# Mutating an antibody Fv against the endonuclease VapC

The target was VapC, a tRNA(fMet)-specific endonuclease from Planctomycetota.

Target sequence: MNAIDTNILIYAVDTEEPEKSAKAIELLRRLSTEPVPLIVPWQVAVEFLACLRRWENAKRISRSQSQRYLAEFLMPMPIVHPSTKVLQASLELSSRHSLSHWDSLLLAACIEAGVQSLYSEDMSHGGTYDSVQIVNPFC

Starting antibody Fv: VH: QITLKESGPTLVKPTQTLTLTCTFSGFSLNSWGLGISWIRQPPGKALEWLASINYQDKKYNNPSLKSRLTVTKDTSKNQVVLTMTNMDPVDTATYYCARFLIIQIINLKDAIWGQGTLVTVSS VL: DIQMTQSPSSLSTSVGDRVTITCRASQDISNYLAWYQQKPGKAPKLLIYAASNLESGVASRFSGSGSGTDFTFTISSLQPEDVATYFCQQYESYSWTFGQGTKLEIK

A model of the two together, with the target as the first chain:
Amino acid sequence: MNAIDTNILIYAVDTEEPEKSAKAIELLRRLSTEPVPLIVPWQVAVEFLACLRRWENAKRISRSQSQRYLAEFLMPMPIVHPSTKVLQASLELSSRHSLSHWDSLLLAACIEAGVQSLYSEDMSHGGTYDSVQIVNPFC
Amino acid sequence: QITLKESGPTLVKPTQTLTLTCTFSGFSLNSWGLGISWIRQPPGKALEWLASINYQDKKYNNPSLKSRLTVTKDTSKNQVVLTMTNMDPVDTATYYCARFLIIQIINLKDAIWGQGTLVTVSS
Amino acid sequence: DIQMTQSPSSLSTSVGDRVTITCRASQDISNYLAWYQQKPGKAPKLLIYAASNLESGVASRFSGSGSGTDFTFTISSLQPEDVATYFCQQYESYSWTFGQGTKLEIK
Repeated sequence: MNAIDTNILIYAVDTEEPEKSAKAIELLRRLSTEPVPLIVPWQVAVEFLACLRRWENAKRISRSQSQRYLAEFLMPMPIVHPSTKVLQASLELSSRHSLSHWDSLLLAACIEAGVQSLYSEDMSHGGTYDSVQIVNPFC
Repeated sequence: QITLKESGPTLVKPTQTLTLTCTFSGFSLNSWGLGISWIRQPPGKALEWLASINYQDKKYNNPSLKSRLTVTKDTSKNQVVLTMTNMDPVDTATYYCARFLIIQIINLKDAIWGQGTLVTVSS
Repeated sequence: DIQMTQSPSSLSTSVGDRVTITCRASQDISNYLAWYQQKPGKAPKLLIYAASNLESGVASRFSGSGSGTDFTFTISSLQPEDVATYFCQQYESYSWTFGQGTKLEIK
């Protein structure tokens, strides 16, 4: 499976970053049309929702636009929920790889879901964490 | 490699039911935003959309053809089937299946068409 | 039902010329308009989506503009391989409709 990190979803809707937005949209087009399934980790979905709320509160987007992004973009995506086993697994990953709290949770959820490639701008590019490879689509 | 191929009868008599199968490979119809559409083109005329089915099993039929159309999918076989009842000589056309991806809110669109199959309706 | 009126119905011009084709929608379709190229005996090929976005692998001489009801497709310098019929399509709703086509030929 392929997974995407929060910044990919944010860039796809970010009118203030047109170059990265175009790359994010093309990545989503490619990953959605390949035989390998695309999934969105639950953590990524809730972080994207938090971004929409911040933009709405800052008047960067309207409430109507925020609701459309939620209903027409995020909610239809194949969102995957972690089991409680991810909690313990994240601590083991953090210990083995010196990862941040949120990165270790994300990777643990990806491993449980059977993800081979996690597309992320900010996580260690080219790194491999157990069976998960990090791919930066912007480099 | 992504492929779509239309199959079914090339000659149908008036009043008969046409059944066309779109067999595809290189993608899953369960993927976000994907769907299959049936479009026809009478000789020398404009394209006409017939029916669509998407990844969420939502179905859409051209209202001008009313209840003549049925579209179904079998994702385990990578197939989408169009059924069109009460065929008439004016229904003679090349019939295409196409995979589409449309997420309007982010201006995302893609479309890949099969080669089409000519269906002739005559007595 | 959203009707798409395309103009002209045919066009004959010379290699290197600028080609302009227009498409008018019977109601506001925002930017949900696509342009297709269809060569004889072949399926349509998507060139432009969202009125102005060039599909991957499509030559830069093709462009589109417009919003609402009036849309324009342009070939900046006609090439011999551009001989085809060109269609617009609205996809504002799932009830897709197509223009009647413009047959483009070289003199």

The site combined helical target residues, including I25, R29, T33, R68, Y69 and F73, with a loop carrying P76, M77 and P78. Heavy-chain CDR-H3 lay against the helices, heavy-chain W32 covered target F73 and the loop, and heavy-chain D110 and light-chain E55 formed salt bridges with target R29. Numbering is sequential along each chain.

All structures and binding effects described here were computed, not measured.

## 1. Heavy-chain L101W

Heavy-chain L101, in CDR-H3, rested against target R29. With tryptophan, predicted binding was essentially unchanged, and the starting design was retained. In a shifted pose, W101 contacted target I25, L28 and R29 and hydrogen-bonded to target S32. Heavy-chain W32 also gained contacts, but losses at heavy-chain R99 and L108 may have offset these gains.

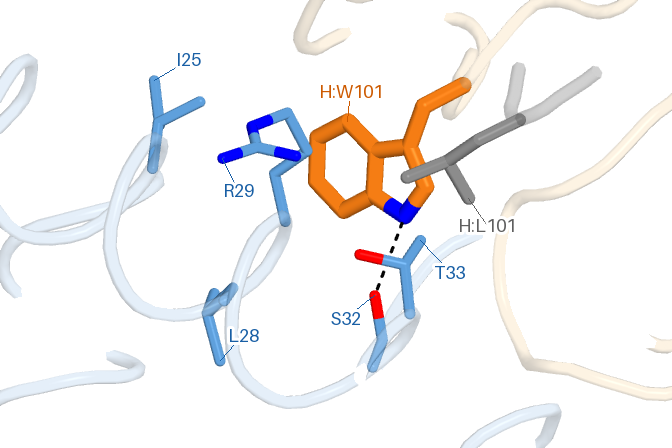
Heavy-chain L101W is shown with the old side chain in gray, the new in orange, and target I25, L28, R29, S32 and T33 in blue. Only one of the repeated predictions is pictured each time, with dashes for its possible hydrogen bonds; some don't hold up in repeat predictions, and the text doesn't count them.

## 2. Heavy-chain S31T+D110Y and light-chain Y32F

Heavy-chain S31 (CDR-H1) grazed target S32 and E34, heavy-chain D110 (CDR-H3) paired with target R29, and light-chain Y32 (CDR-L1) brushed target R68. The combination weakened predicted binding. The Fv adopted a different pose, with light-chain F32 against target I61 and Q65, heavy-chain T31 making only marginal contacts, and heavy-chain Y110 making none that lasted. Losing the salt bridge was a plausible cause, although no variant isolated it.

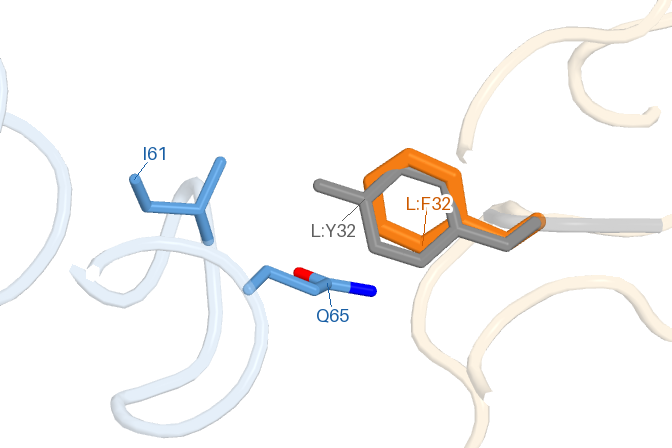
Light-chain Y32F appears beside target I61 and Q65, with the old binder superimposed on the new pose.

## 3. Heavy-chain G35I+Y55F+I103V

In the heavy chain, G35 (CDR-H1) had no stable target contact, Y55 (CDR-H2) brushed target P76, and I103 (CDR-H3) grazed target E72 and F73. Predicted binding became far weaker, and the Fv could not be placed reliably. A branched side chain in place of glycine may have crowded the binding loops, but the three effects were not separated.

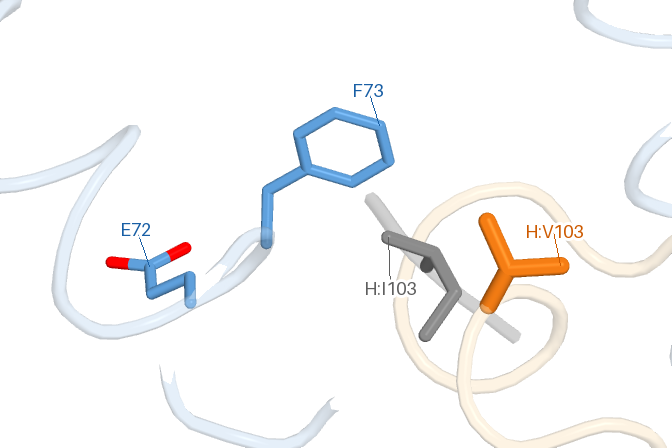
Heavy-chain I103V is overlaid on the earlier pose, near target E72 and F73.

## 4. Heavy-chain I105L

Heavy-chain I105, in CDR-H3, lay against target R68 and Y69. Leucine gave much weaker predicted binding and no dependable pose. The two residues are equal in size, so the position probably depended on the shape of isoleucine, which branches closer to the backbone.

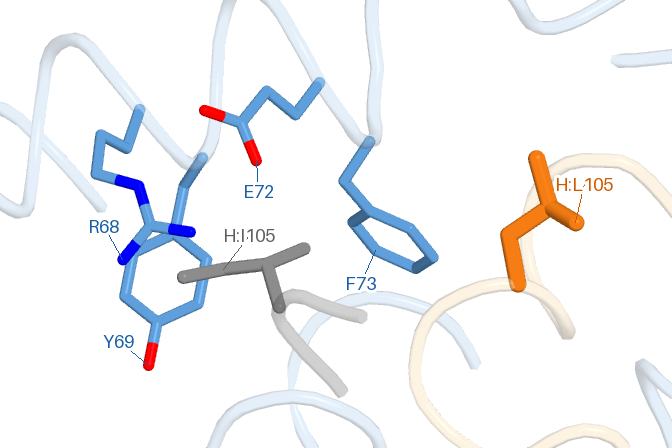
Heavy-chain I105L is overlaid on the earlier pose, near target R68, Y69, E72 and F73.

## 5. Light-chain Y32Q

Light-chain Y32 made only glancing contact with target R68. Predicted binding stayed about the same with glutamine, which was not adopted. Q32 had no persistent target contact, suggesting that the ring had contributed little.

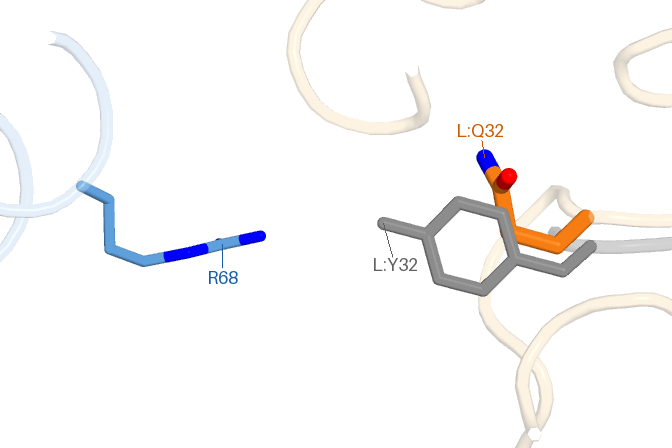
Light-chain Y32Q is shown with target R68.

## 6. Heavy-chain Y55F+I103L+L108R

Heavy-chain Y55 and I103 touched the target lightly, while heavy-chain L108, in CDR-H3, packed against target I25 and R29. This step produced weaker predicted binding and an uncertain pose. Arginine would bring positive charge close to target R29, a possible source of repulsion, though the other mutations could also have contributed.

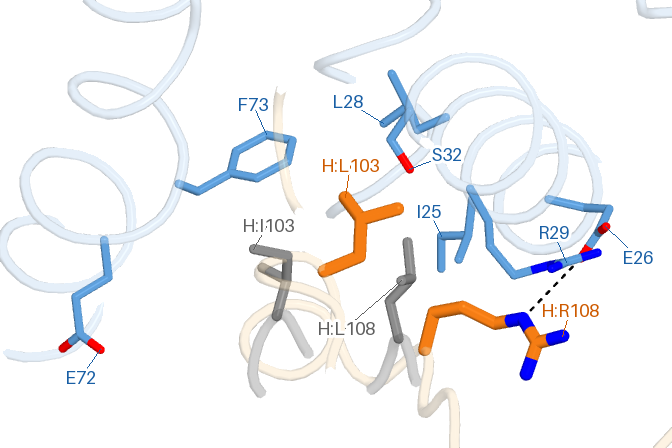
Heavy-chain L108R and I103L are shown with target residues including I25, R29, E72 and F73.

## 7. Heavy-chain F27L

Heavy-chain F27, in CDR-H1, skimmed target T33 and P35. Predicted binding was weaker with leucine, and no reliable pose emerged. Such faint contacts did not explain the loss; the ring may instead have supported its own loop.

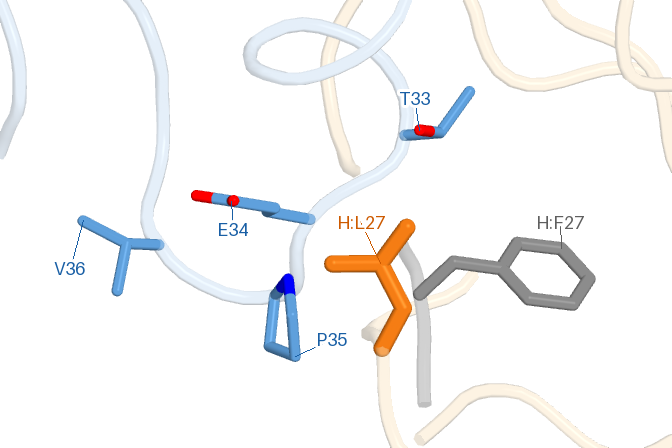
Heavy-chain F27L is overlaid on the earlier pose, near target T33, E34, P35 and V36.

## 8. Heavy-chain I105W

Tryptophan replaced the heavy-chain isoleucine that contacted target R68 and Y69. The result was weaker predicted binding, with the pose unresolved. Together with step 4, this suggested that hydrophobicity alone was insufficient here and that shape mattered.

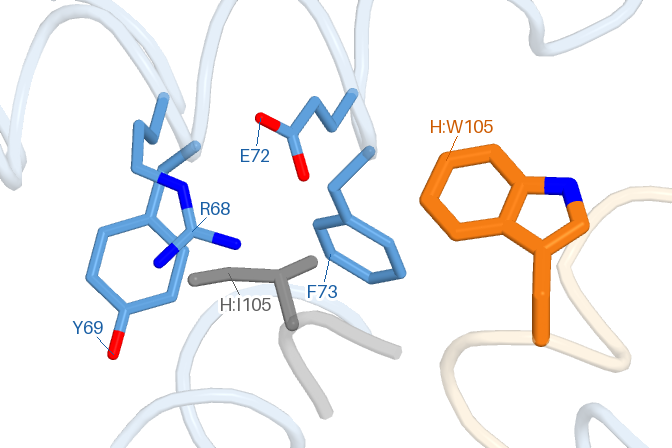
Heavy-chain I105W is overlaid on the earlier pose, near target R68, Y69, E72 and F73.

## 9. Heavy-chain L108Y

Heavy-chain L108 sat against target I25 and R29. Tyrosine weakened predicted binding and left the placement of the Fv uncertain. A preference for a compact nonpolar side chain would fit both this result and the arginine-containing variant of step 6.

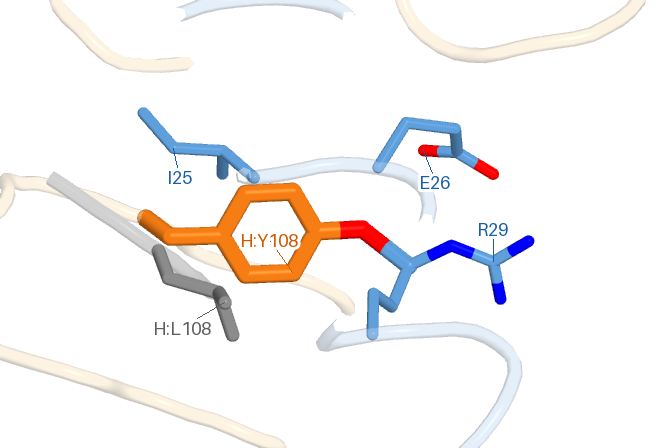
Heavy-chain L108Y is shown with target I25, E26 and R29.

## 10. Heavy-chain K109F

Heavy-chain K109, in CDR-H3, only just reached target R29. With phenylalanine, predicted binding was far stronger, and the variant became the best design so far. The F109 backbone hydrogen-bonded to target R29, while heavy-chain W32, L101 and I106 gained packing against target L28, S32 and A12, respectively. The ring itself did not pack against the target, so the benefit may have come from steadying the loop or removing a positive charge near target R29.

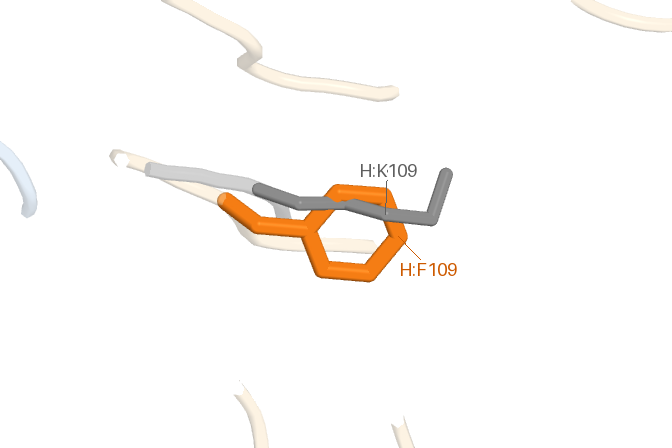
Heavy-chain K109F is shown with no target residue near enough to draw.

## 11. Heavy-chain I103V

In the design carrying F109, heavy-chain I103 still grazed target E72 and F73. Valine strengthened predicted binding and was carried forward. V103 kept the same light contacts and heavy-chain I106 lost its packing against target A12, so the contacts did not explain the gain. The same mutation had been part of step 3, showing how a combination can be a poor guide to its members.

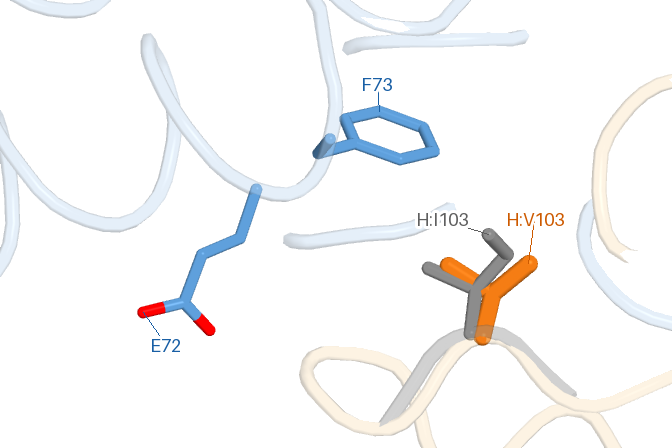
Heavy-chain I103V is shown with target E72 and F73.

## 12. Heavy-chain S31V

Heavy-chain S31 brushed target S32. Relative to the best design so far, valine made predicted binding weaker. V31 packed against target S32 and heavy-chain I2 against target T33, but heavy-chain I105 lost contact with target F73, heavy-chain I106 with target I25, and light-chain Y49 its hydrogen bond to target E26. The local gain apparently cost a better fit elsewhere.

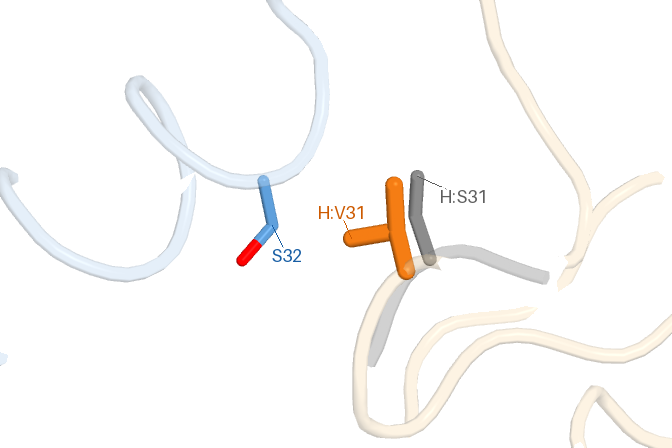
Heavy-chain S31V is shown with target S32.

## 13. Heavy-chain F109E

Heavy-chain F109 met target R29 through a backbone hydrogen bond. Predicted binding was far weaker with glutamate. That bond survived, but light-chain Y49 lost its hydrogen bond to target E26 and its packing against target R29. Since both lysine and glutamate fared poorly, an uncharged ring may have helped organize the neighboring antibody residues.

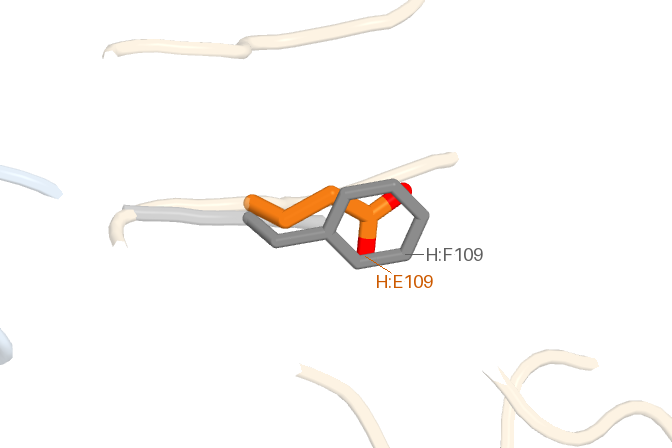
Heavy-chain F109E is shown with no target residue within drawing range.

## 14. Heavy-chain I106D

Heavy-chain I106, in CDR-H3, contacted target I25 and F73. Aspartate greatly weakened predicted binding, and no trustworthy pose remained. Burying a carboxylate against these nonpolar residues would probably cost its hydration without supplying a polar partner.

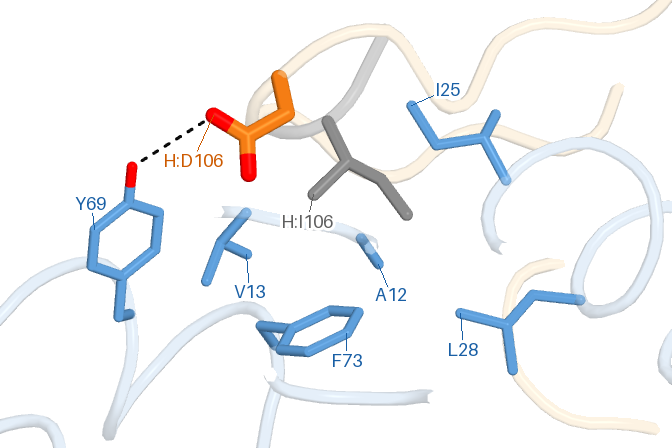
Heavy-chain I106D is shown with target A12, V13, I25, L28, Y69 and F73.

## 15. Heavy-chain S28L+Y55F+F109Y

In the heavy chain, S28 (CDR-H1) had no lasting target contact, Y55 grazed target P76, and the F109 backbone bonded to target R29. Predicted binding was stronger, and all three mutations were kept. Heavy-chain L28 packed against target P35, V36 and P37, and heavy-chain F55 against target P76, while heavy-chain Y109 only brushed target R29. Heavy-chain S31 and W32 gained contacts with target S32, whereas heavy-chain L108 lost packing against target L28 and light-chain Y49 its bond to target E26. Added nonpolar coverage of the target loops was a plausible explanation, but no single mutation could be credited.

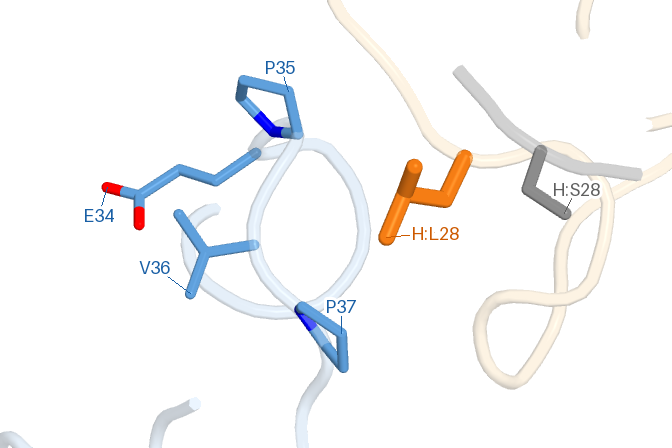
Heavy-chain S28L is shown with target E34, P35, V36 and P37.

## Final design and target preferences

The best design overall carried heavy-chain S28L+Y55F+I103V+K109Y. Its interface was modelled confidently, and its predicted binding was far stronger than that of the start.

Final sequence: VH: QITLKESGPTLVKPTQTLTLTCTFSGFLLNSWGLGISWIRQPPGKALEWLASINFQDKKYNNPSLKSRLTVTKDTSKNQVVLTMTNMDPVDTATYYCARFLIVQIINLYDAIWGQGTLVTVSS VL: DIQMTQSPSSLSTSVGDRVTITCRASQDISNYLAWYQQKPGKAPKLLIYAASNLESGVASRFSGSGSGTDFTFTISSLQPEDVATYFCQQYESYSWTFGQGTKLEIK

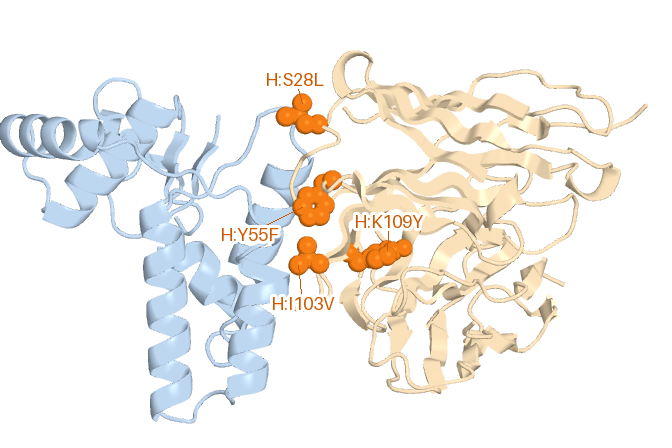
The final complex is shown with the target in pale blue, the binder in pale orange, and side chains that differ from the start as orange spheres.

The predictions favored aliphatic CDR-H3 side chains on the target helices: heavy-chain I105 against target R68, Y69, E72 and F73, heavy-chain I106 against target I25 and F73, and heavy-chain L108 against target I25 and R29. Target R29 was also covered by heavy-chain L101 and paired with two acids, heavy-chain D110 and light-chain E55. On the proline-containing target loops, the favored design placed nonpolar heavy-chain L28, W32 and F55. An aromatic residue at heavy-chain 109 and valine at heavy-chain 103 were preferred despite little direct contact.

The predictions disfavored charge at heavy-chain 106 or 109, leucine or tryptophan at 105, tyrosine at 108, leucine at 27 and valine at 31. Heavy-chain G35I, L108R and D110Y also warrant caution, although they were tested only in combinations.